Notes on an antibody Fv binding a carrier domain-containing protein

The target is a carrier domain-containing protein from the Terrabacteria group, and its residues are written without a prefix: MYEEKIKKDLYKILCNVYSSSDKIKNISPDTDFKKEGMDSIMFVELIIEIENHFKIDFPYEKMTLKQAGSIKAICEIISSLKYCKETAND
The starting binder is an antibody Fv, its residues marked H: or L: by chain and numbered sequentially along each: VH: QVQLQESGPGLVEPSGTLSLTCAVSGGSVSSNYDWTWVRQTPGTGLEWIGEIFEFTPPTYNPSLKSRVTISVDKSKNQFSLKLSSVIAADTAAYYCARDDIKYFSIDYWGQGTLVTVSS VL: DIQMTQSPSSLSASVGDRVSITCRASQNISNNFNWYQQKPGKAPKLLINAYAPSISGVPSRVSGSGSGTDFTLTISSLQSEDFATYYCQQDGAYPLTFGQGTKVEIK

The two are predicted to dock like this:
């Protein structure tokens, strides 16, 4: 299943972004990154690593902690970009 | 330079438990890496057994899930594999490995150890 | 599970030949693929990683291409040290799966 692998990869990417591994211990898929100390510099770093790993262009309109502030939210965006053939019903 | 070395009994009785340890040197098992077990037979080729990453539950191959446990011993700088209720088909070369979380690929492998399930 | 099917299962070639090995995934794995080399009695060795521009110790004559479901490993001028078995591997979905291998024999 793609989504479980994407979530695990996101945990690994987050380890590269947080300076303290103690914060990763408290993160579940629903955890709000902003409430766990992610600032805008860390968020930009996260997006860069996501783009490099998944080979995607992260959508600018979703490039906010409000829209992409959890593992679950980012996983949904990545799944839509990599594996969804259509983004809307036509 | 990281080095990985498997150890454990090379012969296991049917229905017994296969138990292997991977010693990590030149690095720390507590580092942000994915610690992996893979096995190989001439008949089945390479088969991923599972992996453990410190901050998430272990992930196992569904074909082995009910019988497999991967764990880390930080005090000994080791990680381990246990496979219960072994059968002849579990006879294989077993490799421990490190999966690099920056490049998401297995960059270091142990030498491998043959485990035979005697009938 | 995503099945990785390699072709051919074996080949014989002379030093200097160009050889190609293909790998097909049963489902789209995007760019989530790796190639490994294994020599007799040794552990596999990473040759190609989709996430890295180059792998240390891998000669430039070895290259990989493809995305989606069809992937190719090419050795542009075969050398004696390229005698080995080659495996493709996907890491786009759990469980991680390997191709069955391609044995390259030097004539």
């Amino acid at each position: 299943m793609y989504e479980e692998k994407i979530k695990k990869d996101l945990y690994k990417i987050l380890c590269n972004v947080y300076s303290s591994s103690d914060k990763i211990k408290n993160i579940s898929p629903d955890t709000d990154f902003k409430k766990e100390g992610m600032d805008s510099i860390m968020f930009v770093e996260l997006i860069i690593e996501i783009e490099n790993h998944f080979k995607i262009d992260f959508p600018y309109e979703k490039m906010t902690l409000k829209q992409a502030g959890s593992i679950k939210a980012i996983c949904e965006i990545i799944s839509s970009l990599k594996y969804c053939k259509e983004t809307a019903n036509d | 330079q990281v080095q990985l070395q498997e150890s454990g009994p090379g012969l296991v009785e049917p229905s017994g438990t296969l138990s292997l340890t991977c010693a990590v040197s030149g690095g720390s098992v507590s580092s942000n890496y994915d610690w992996t077990w893979v096995r190989q037979t001439p008949g089945t080729g390479l088969e991923w057994i599972g992996e453990i990453f410190e901050f998430t539950p272990p992930t196992y191959n569904p074909s082995l899930k009910s019988r497999v446990t991967i764990s880390v011993d930080k005090s000994k700088n080791q990680f381990s594999l246990k496979l219960s209720s072994v059968i002849a088909a579990d006879t294989a070369a077993y490799y421990c490995a490190r999966d690099d979380i920056k490049y998401f690929s297995i960059d270091y492998w142990g030498q491998g150890t043959l485990v035979t399930v005697s009938s | 599970d995503i099945q990785m099917t390699q072709s051919p299962s074996s080949l014989s070639a002379s030093v200097g030949d160009r050889v190609s090995i293909t790998c097909r995934a049963s489902q789209n794995i995007s760019n989530n693929f790796n190639w490994y080399q294994q020599k007799p009695g040794k552990a596999p060795k990473l040759l190609i990683n989709a996430y890295a521009p180059s792998i240390s110790g891998v000669p430039s004559r070895v290259s990989g291409s493809g995305s989606g479901t069809d992937f190719t490993l090419t050795i542009s001028s075969l050398q004696s040290e390229d005698f080995a078995t080659y495996y493709c591997q996907q890491d786009g979905a759990y469980p991680l799966t390997f191709g069955q291998g391609t044995k390259v024999e030097i004539k």

Every structure and every outcome here is computed, the effect of each sequence change being read from how a structure prediction model rates the interface, and none of it is measured.

Candidate 1 is H:F53W + H:I101D + L:N28Y + L:N32Y. In the starting design, our first reference, H:F53 in CDR-H2 packs against Y11, K12 and C15, and H:I101 in CDR-H3 packs against K12. In CDR-L1, the backbone of L:N28 hydrogen-bonds to Y2, and L:N32 hydrogen-bonds to Y83. Mutant: H:F53W + H:I101D + L:N28Y + L:N32Y; predicted classification: affinity-neutral. The reference stays. H:W53 keeps all three of its predecessor's contacts, plausibly because one aromatic ring stands in for another. H:D101 still reaches K12 but sits near the like-charged D9, while L:Y32 makes only faint contact.

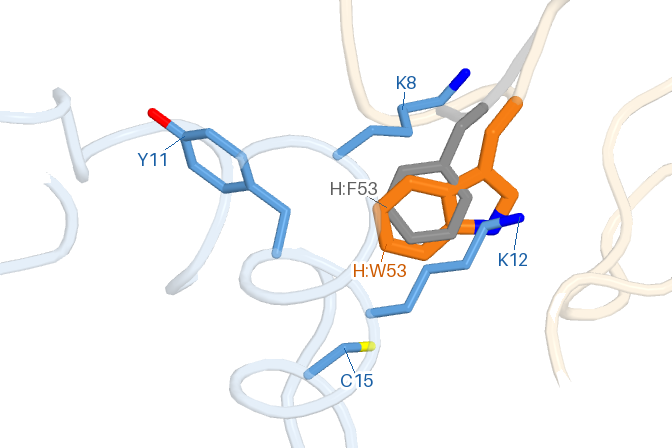
H:F53W with target residues K8, Y11, K12 and C15; the old side chain is gray, the new one orange and the target blue. Here and below, any dashes link polar atoms that lie close in one sampled model; only those that persist from model to model count as bonds in the text.

Candidate 2 is H:T56G + H:F104L + L:S30Y + L:Y51A. H:T56 in CDR-H2 hydrogen-bonds to K8 and packs on K8 and Y11; H:F104 in CDR-H3 packs on D9, K12, I13 and H53. L:S30 in CDR-L1 only grazes K82 and Y83, and L:Y51 in CDR-L2 packs on H53. The H:T56G + H:F104L + L:S30Y + L:Y51A variant should bind the target less tightly than the reference, which stays. L:Y30 does gain contacts with K82 and Y83. But H:G56 and L:A51 touch nothing steadily, and H:L104 keeps only H53, perhaps because leucine lacks the phenylalanine's broad ring.

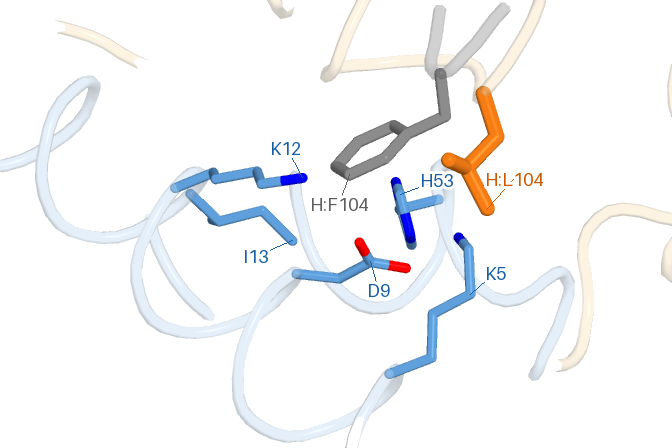
H:F104L with target residues K5, D9, K12, I13 and H53.

Candidate 3 is H:T56I + H:I101V + L:G92H + L:L96S. H:T56 and H:I101 have the contacts already described. In CDR-L3, L:G92 lightly touches Y2, K5 and Y83, and L:L96 packs on K5. Honestly, this four-part mutant looks like a wash by prediction, and the reference stays. H:I56 loses the hydrogen bond to K8 but still packs on K8 and Y11, and H:V101 still packs on K12. L:H92 packs on Y2, while L:S96 loses K5. Retained packing in the heavy chain may explain the small net effect.

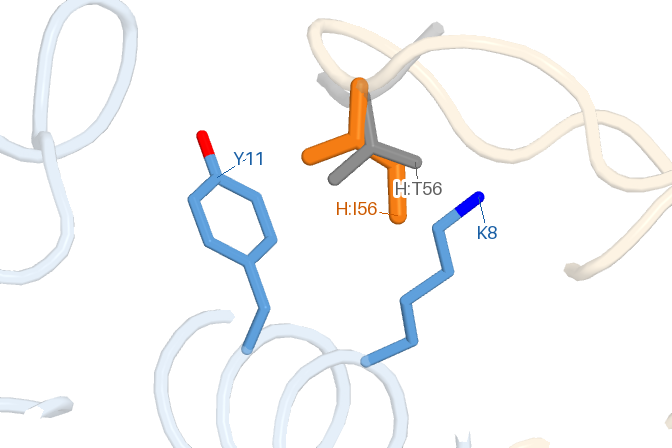
H:T56I with target residues K8 and Y11.

Candidate 4 is H:D34F + H:F53N + L:S30Y + L:Y94N. H:D34 in CDR-H1 packs on K12 and forms a salt bridge with it; H:F53 packs on Y11, K12 and C15. L:S30 is at the edge of K82 and Y83, and L:Y94 in CDR-L3 packs on E4, K5 and K8. The short version for this set: likely much worse binding, so the reference stays. The model gives no pose reliable enough to read new contacts from. A plausible contributor is the swap of two aromatic rings, at H:53 and L:94, for small polar side chains.

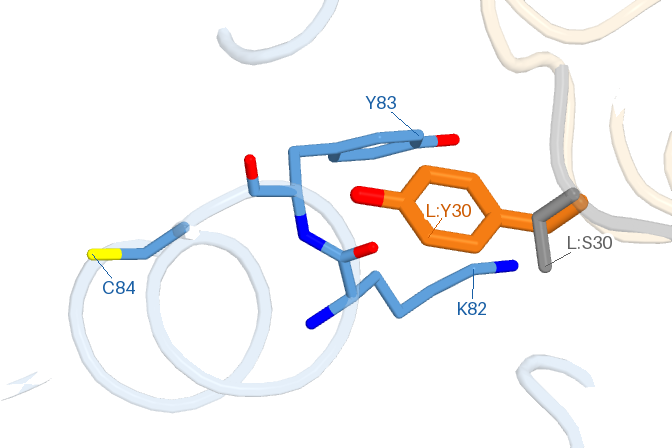
L:S30Y laid onto the earlier design's pose, with target residues K82, Y83 and C84.

Candidate 5 is H:F53Q + H:F55Q + L:N28Q. Alongside H:F53, H:F55 in CDR-H2 packs on C15, S21, I24 and K25; L:N28 offers its backbone hydrogen bond to Y2. Flagging H:F53Q + H:F55Q + L:N28Q: probably looser than the reference, which stays. H:Q53 makes only slight contact with Y11, K12 and C15. H:Q55 hydrogen-bonds to S21 and packs on K25, but loses C15 and I24. L:Q28 keeps the bond to Y2 and adds packing on Y83. Polar glutamine probably replaces the lost aromatic packing poorly.

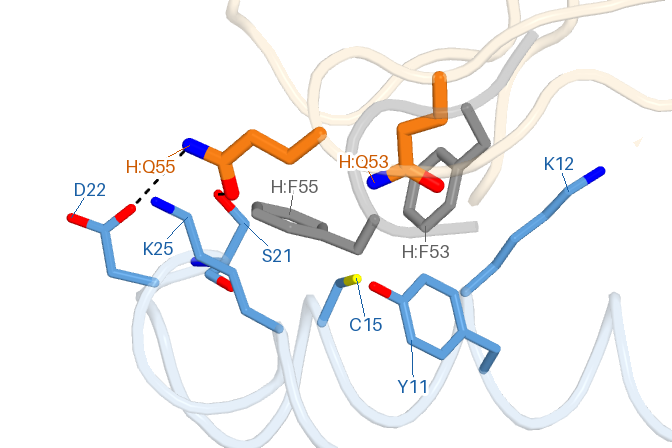
H:F55Q and H:F53Q, with the old binder laid onto the new pose, near target residues Y11, K12, C15, S21, D22 and K25.

Candidate 6 is H:F53A + L:N32R + L:A93E. H:F53 packs as before, L:N32 hydrogen-bonds to Y83, and L:A93 in CDR-L3 packs on M1 and Y2. The binder bearing these replacements is predicted to stick to the target far worse than the reference, which stays. The whole pose shifts. H:A53 brushes only K12. L:R32 forms a salt bridge with D9 but also lies near the like-charged K5, and L:E93 gains a salt bridge with K82. The new charge pairs evidently don't compensate in the model, and the shift prevents blaming one residue.

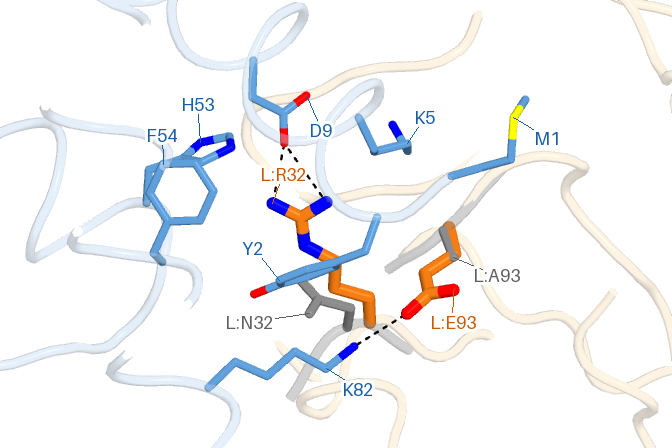
L:N32R and L:A93E with target residues M1, Y2, K5, D9, H53, F54 and K82.

Candidate 7 is H:T56S + H:Y103T + L:G92S. H:T56 contacts K8 and Y11, H:Y103 in CDR-H3 has no steady contact with the target, and L:G92 has only light ones. Mutant: H:T56S + H:Y103T + L:G92S; predicted classification: affinity-enhancing. This becomes the new reference, carrying all three replacements. H:S56 keeps its hydrogen bond to K8 and its packing on Y11, and H:T103 still touches nothing. L:S92 packs on Y2 and hydrogen-bonds to Y83; that added polar contact may help, though the three changes aren't separated.

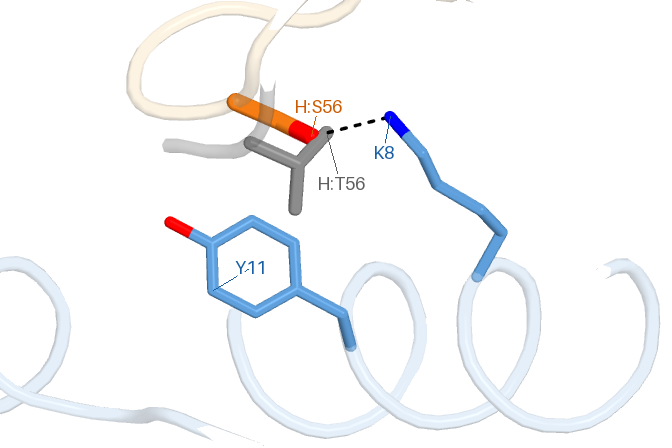
H:T56S with target residues K8 and Y11.

Candidate 8 is H:F53V + L:S30G + L:D91S. In the new reference H:F53 packs as before, L:S30 hydrogen-bonds to K82, and L:D91 in CDR-L3 holds K5 by a backbone hydrogen bond and a salt bridge. The H:F53V + L:S30G + L:D91S variant should bind the target less tightly than the reference, which stays. H:V53 loses steady contact, L:G30 merely grazes Y83, and L:S91 keeps only the backbone bond. An uncharged serine can't form a salt bridge with lysine, one likely part of the loss.

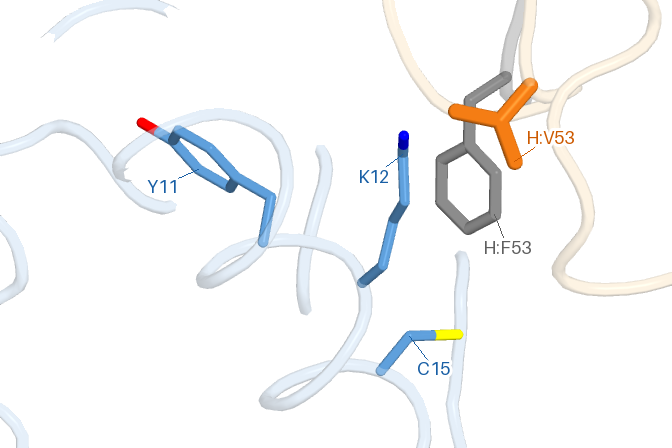
H:F53V with target residues Y11, K12 and C15.

Candidate 9 is H:F53L + L:N31R + L:D91W + L:Y94R. H:F53, L:D91 and L:Y94 have their familiar contacts, and L:N31 in CDR-L1 packs on K55 and hydrogen-bonds to K82. Honestly, this mutant looks like a large step backward by prediction, and the reference stays. The predicted pose is again too uncertain to supply new contacts. Two added arginines, and one lost aspartate, beside a lysine-rich surface would be expected to cause repulsion.

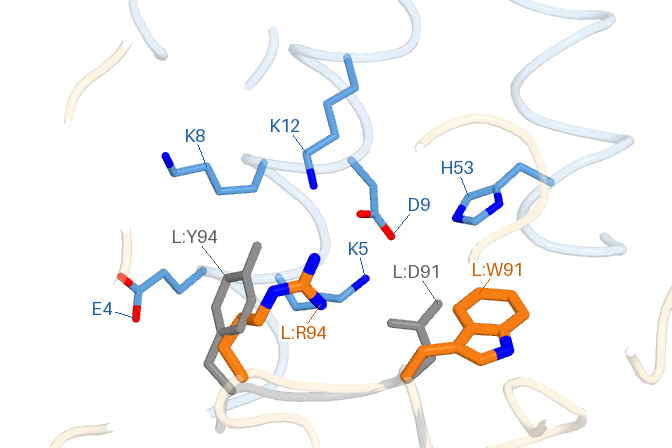
L:Y94R and L:D91W laid onto the earlier design's pose, with target residues E4, K5, K8, D9, K12 and H53.

Candidate 10 is H:D34Q + H:S56T + L:D91E + L:S92G. H:D34 pairs with K12, H:S56 bonds to K8 and packs on Y11, L:D91 pairs with K5, and L:S92 contacts Y2 and Y83. The short version for this set: likely worse binding, so the reference stays. H:Q34 hydrogen-bonds to K12, and H:T56 packs on K8 and Y11 without the hydrogen bond. L:E91 keeps its backbone bond but not the salt bridge, and L:G92 retreats to faint contact. Losing the charge pair with K5 may contribute, even though glutamate is also acidic.

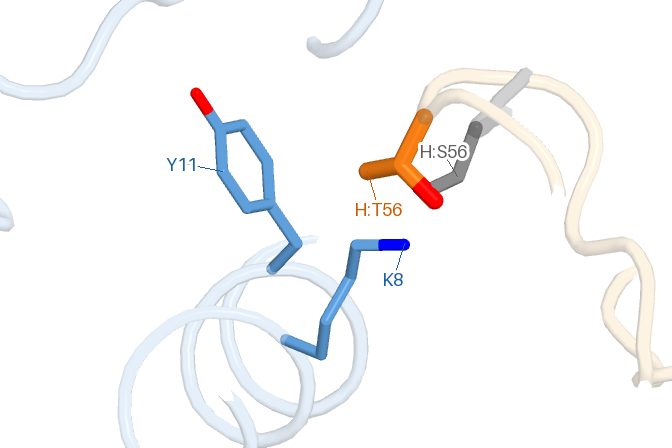
H:S56T with target residues K8 and Y11.

Candidate 11 is H:I101V + L:S30R + L:S92Y + L:A93Y. H:I101 packs on K12, L:S30 bonds to K82, L:S92 contacts Y2 and Y83, and L:A93 now packs on M1. Flagging H:I101V + L:S30R + L:S92Y + L:A93Y: probably far looser than the reference, which stays. H:V101 still packs on K12. L:R30 finds a salt bridge with E86 but crowds the like-charged K82. L:Y92 contacts Y2 and K82, L:Y93 packs on Y2, and the pose shifts. Three much larger light-chain side chains may not fit together here.

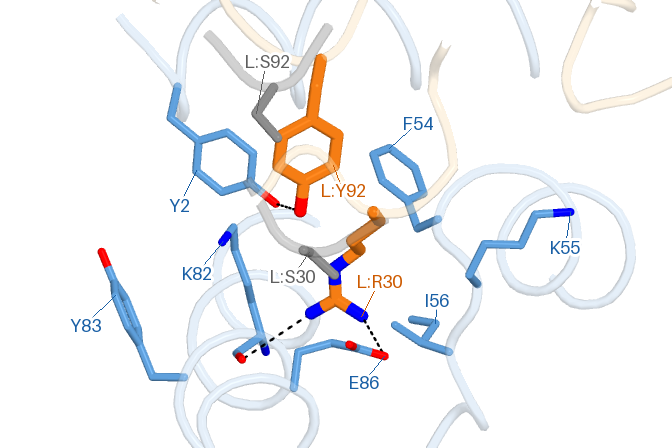
L:S92Y and L:S30R with target residues Y2, F54, K55, I56, K82, Y83 and E86.

Candidate 12 is H:F104L + L:S30N + L:D91N. H:F104 packs on D9, K12 and H53, L:S30 bonds to K82, and L:D91 pairs with K5. The binder bearing these replacements is predicted to stick to the target worse than the reference, which stays. H:L104 again keeps only H53. L:N30 packs on K82 without the hydrogen bond, and L:N91 hydrogen-bonds to K5 but has no charge to pair with it. The lost ring and lost charge are both plausible causes.

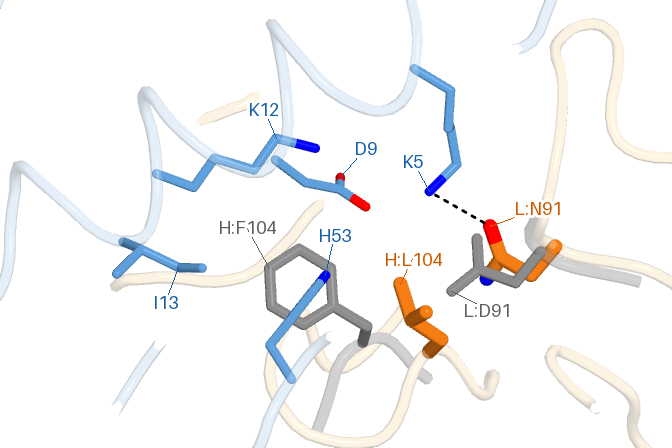
H:F104L and L:D91N with target residues K5, D9, K12, I13 and H53.

Candidate 13 is H:V29I + H:D34V + H:S56T + L:N32D. H:V29 in CDR-H1 has no steady contact, H:D34 pairs with K12, H:S56 contacts K8 and Y11, and L:N32 bonds to Y83. Mutant: H:V29I + H:D34V + H:S56T + L:N32D; predicted classification: affinity-enhancing. It becomes the new reference, with all four replacements. H:I29 still touches nothing, H:V34 packs on K12 without the salt bridge, and H:T56 bonds to K8 and packs on K8 and Y11. L:D32 keeps Y83 and gains a salt bridge with K82, an opposite-charge pairing that may help.

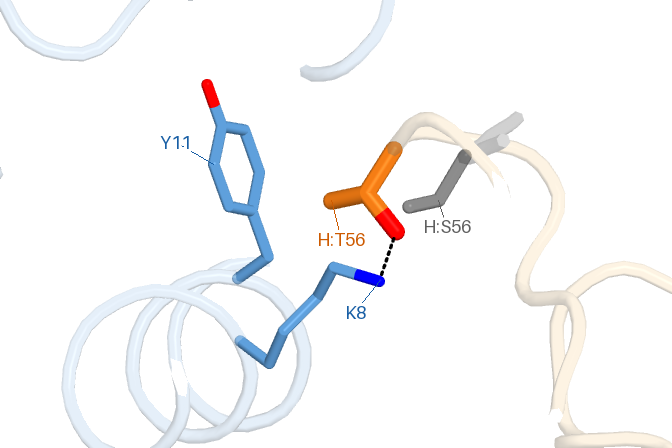
H:S56T with target residues K8 and Y11.

Candidate 14 is H:V34S + H:T56G + H:I101T + L:Y51A. H:V34 packs on K12, H:T56 contacts K8 and Y11, H:I101 packs on K12 with a backbone hydrogen bond to N16, and L:Y51 packs on H53. The H:V34S + H:T56G + H:I101T + L:Y51A variant should bind the target less tightly than the reference, which stays. H:S34 hydrogen-bonds to K12, H:T101 keeps K12 but loses N16, and L:A51 moves to K55. H:G56 loses steady contact, as glycine did before, probably because it has no side chain to pack.

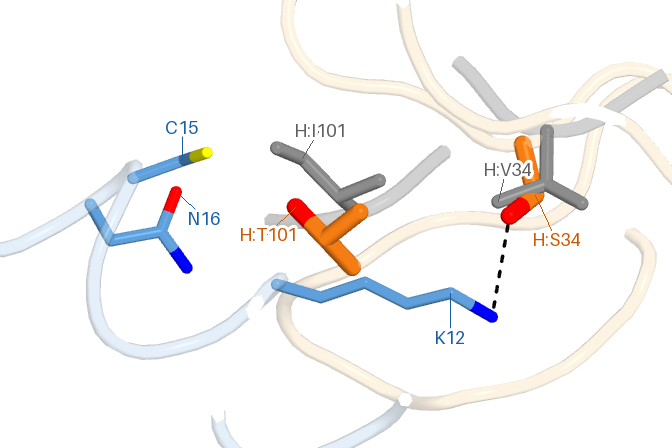
H:I101T and H:V34S with target residues K12, C15 and N16.

Candidate 15 is H:T59P + H:I101V + H:S105A + H:D107A. H:T59 in CDR-H2 hydrogen-bonds to K8, H:I101 contacts K12 and N16, and H:S105 and H:D107 in CDR-H3 have no steady contact. Honestly, the H:T59P + H:I101V + H:S105A + H:D107A mutant looks like an improvement by prediction, and it becomes the new reference. None of the four new residues steadily touches the target. Elsewhere, H:E51 forms a salt bridge with K8 and H:F53 packs on K8, while H:T56 loses its hydrogen bond there. These contacts don't clearly explain the gain.

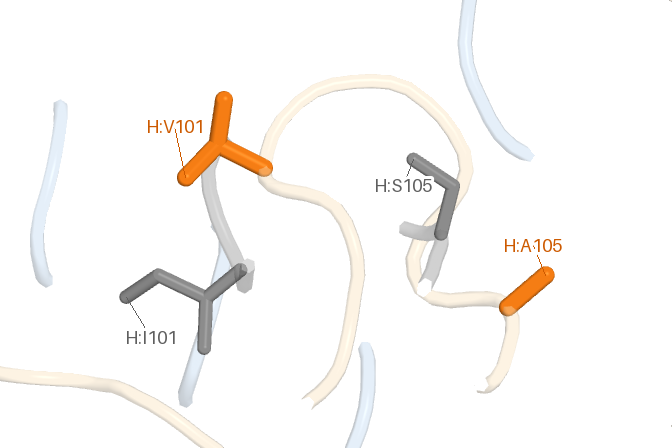
H:I101V and H:S105A, with the old binder laid onto the new pose and no target residue close enough to be drawn.

Candidate 15 is therefore the best design overall, predicted to bind far better than the starting one: VH: QVQLQESGPGLVEPSGTLSLTCAVSGGSISSNYVWTWVRQTPGTGLEWIGEIFEFTPPPYNPSLKSRVTISVDKSKNQFSLKLSSVIAADTAAYYCARDDVKTFAIAYWGQGTLVTVSS VL: DIQMTQSPSSLSASVGDRVSITCRASQNISNDFNWYQQKPGKAPKLLINAYAPSISGVPSRVSGSGSGTDFTLTISSLQSEDFATYYCQQDSAYPLTFGQGTKVEIK

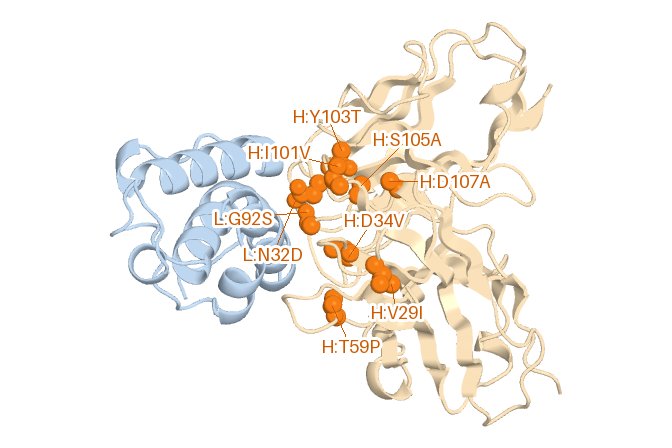
The whole final complex, with the target pale blue, the binder pale orange and the side chains that differ from the start as orange spheres.

What the predictions favor is a binder that gives this lysine-rich target aromatic packing and negative charge. Position H:53 wants an aromatic ring against Y11 and K12: tryptophan comes out even, while every non-aromatic replacement sits in a losing set. H:F104 likewise looks worth keeping, since leucine loses both times, and so does L:Y94. H:F55 was changed only once, together with H:F53, so its case is weaker.

Acids suit the lysines. L:D91 pairs with K5, and all its replacements fall in losing sets; L:D32 pairs with K82 in a winning one. Yet H:D34 gives way to valine in a winning set, so not every salt bridge is essential. H:56 favors a small hydroxyl side chain, serine or threonine; isoleucine is tolerated and glycine loses twice. L:92 seems to suit serine, and L:30 is best left as serine.

The main things to avoid are arginine in the light-chain loops, where every set containing it does far worse, and large or charged side chains at L:93. H:101 is more forgiving, with valine appearing in even, losing and winning sets. Because replacements always came in groups, each of these is a lean, not a proof, and only an experiment can show whether any of these designs binds.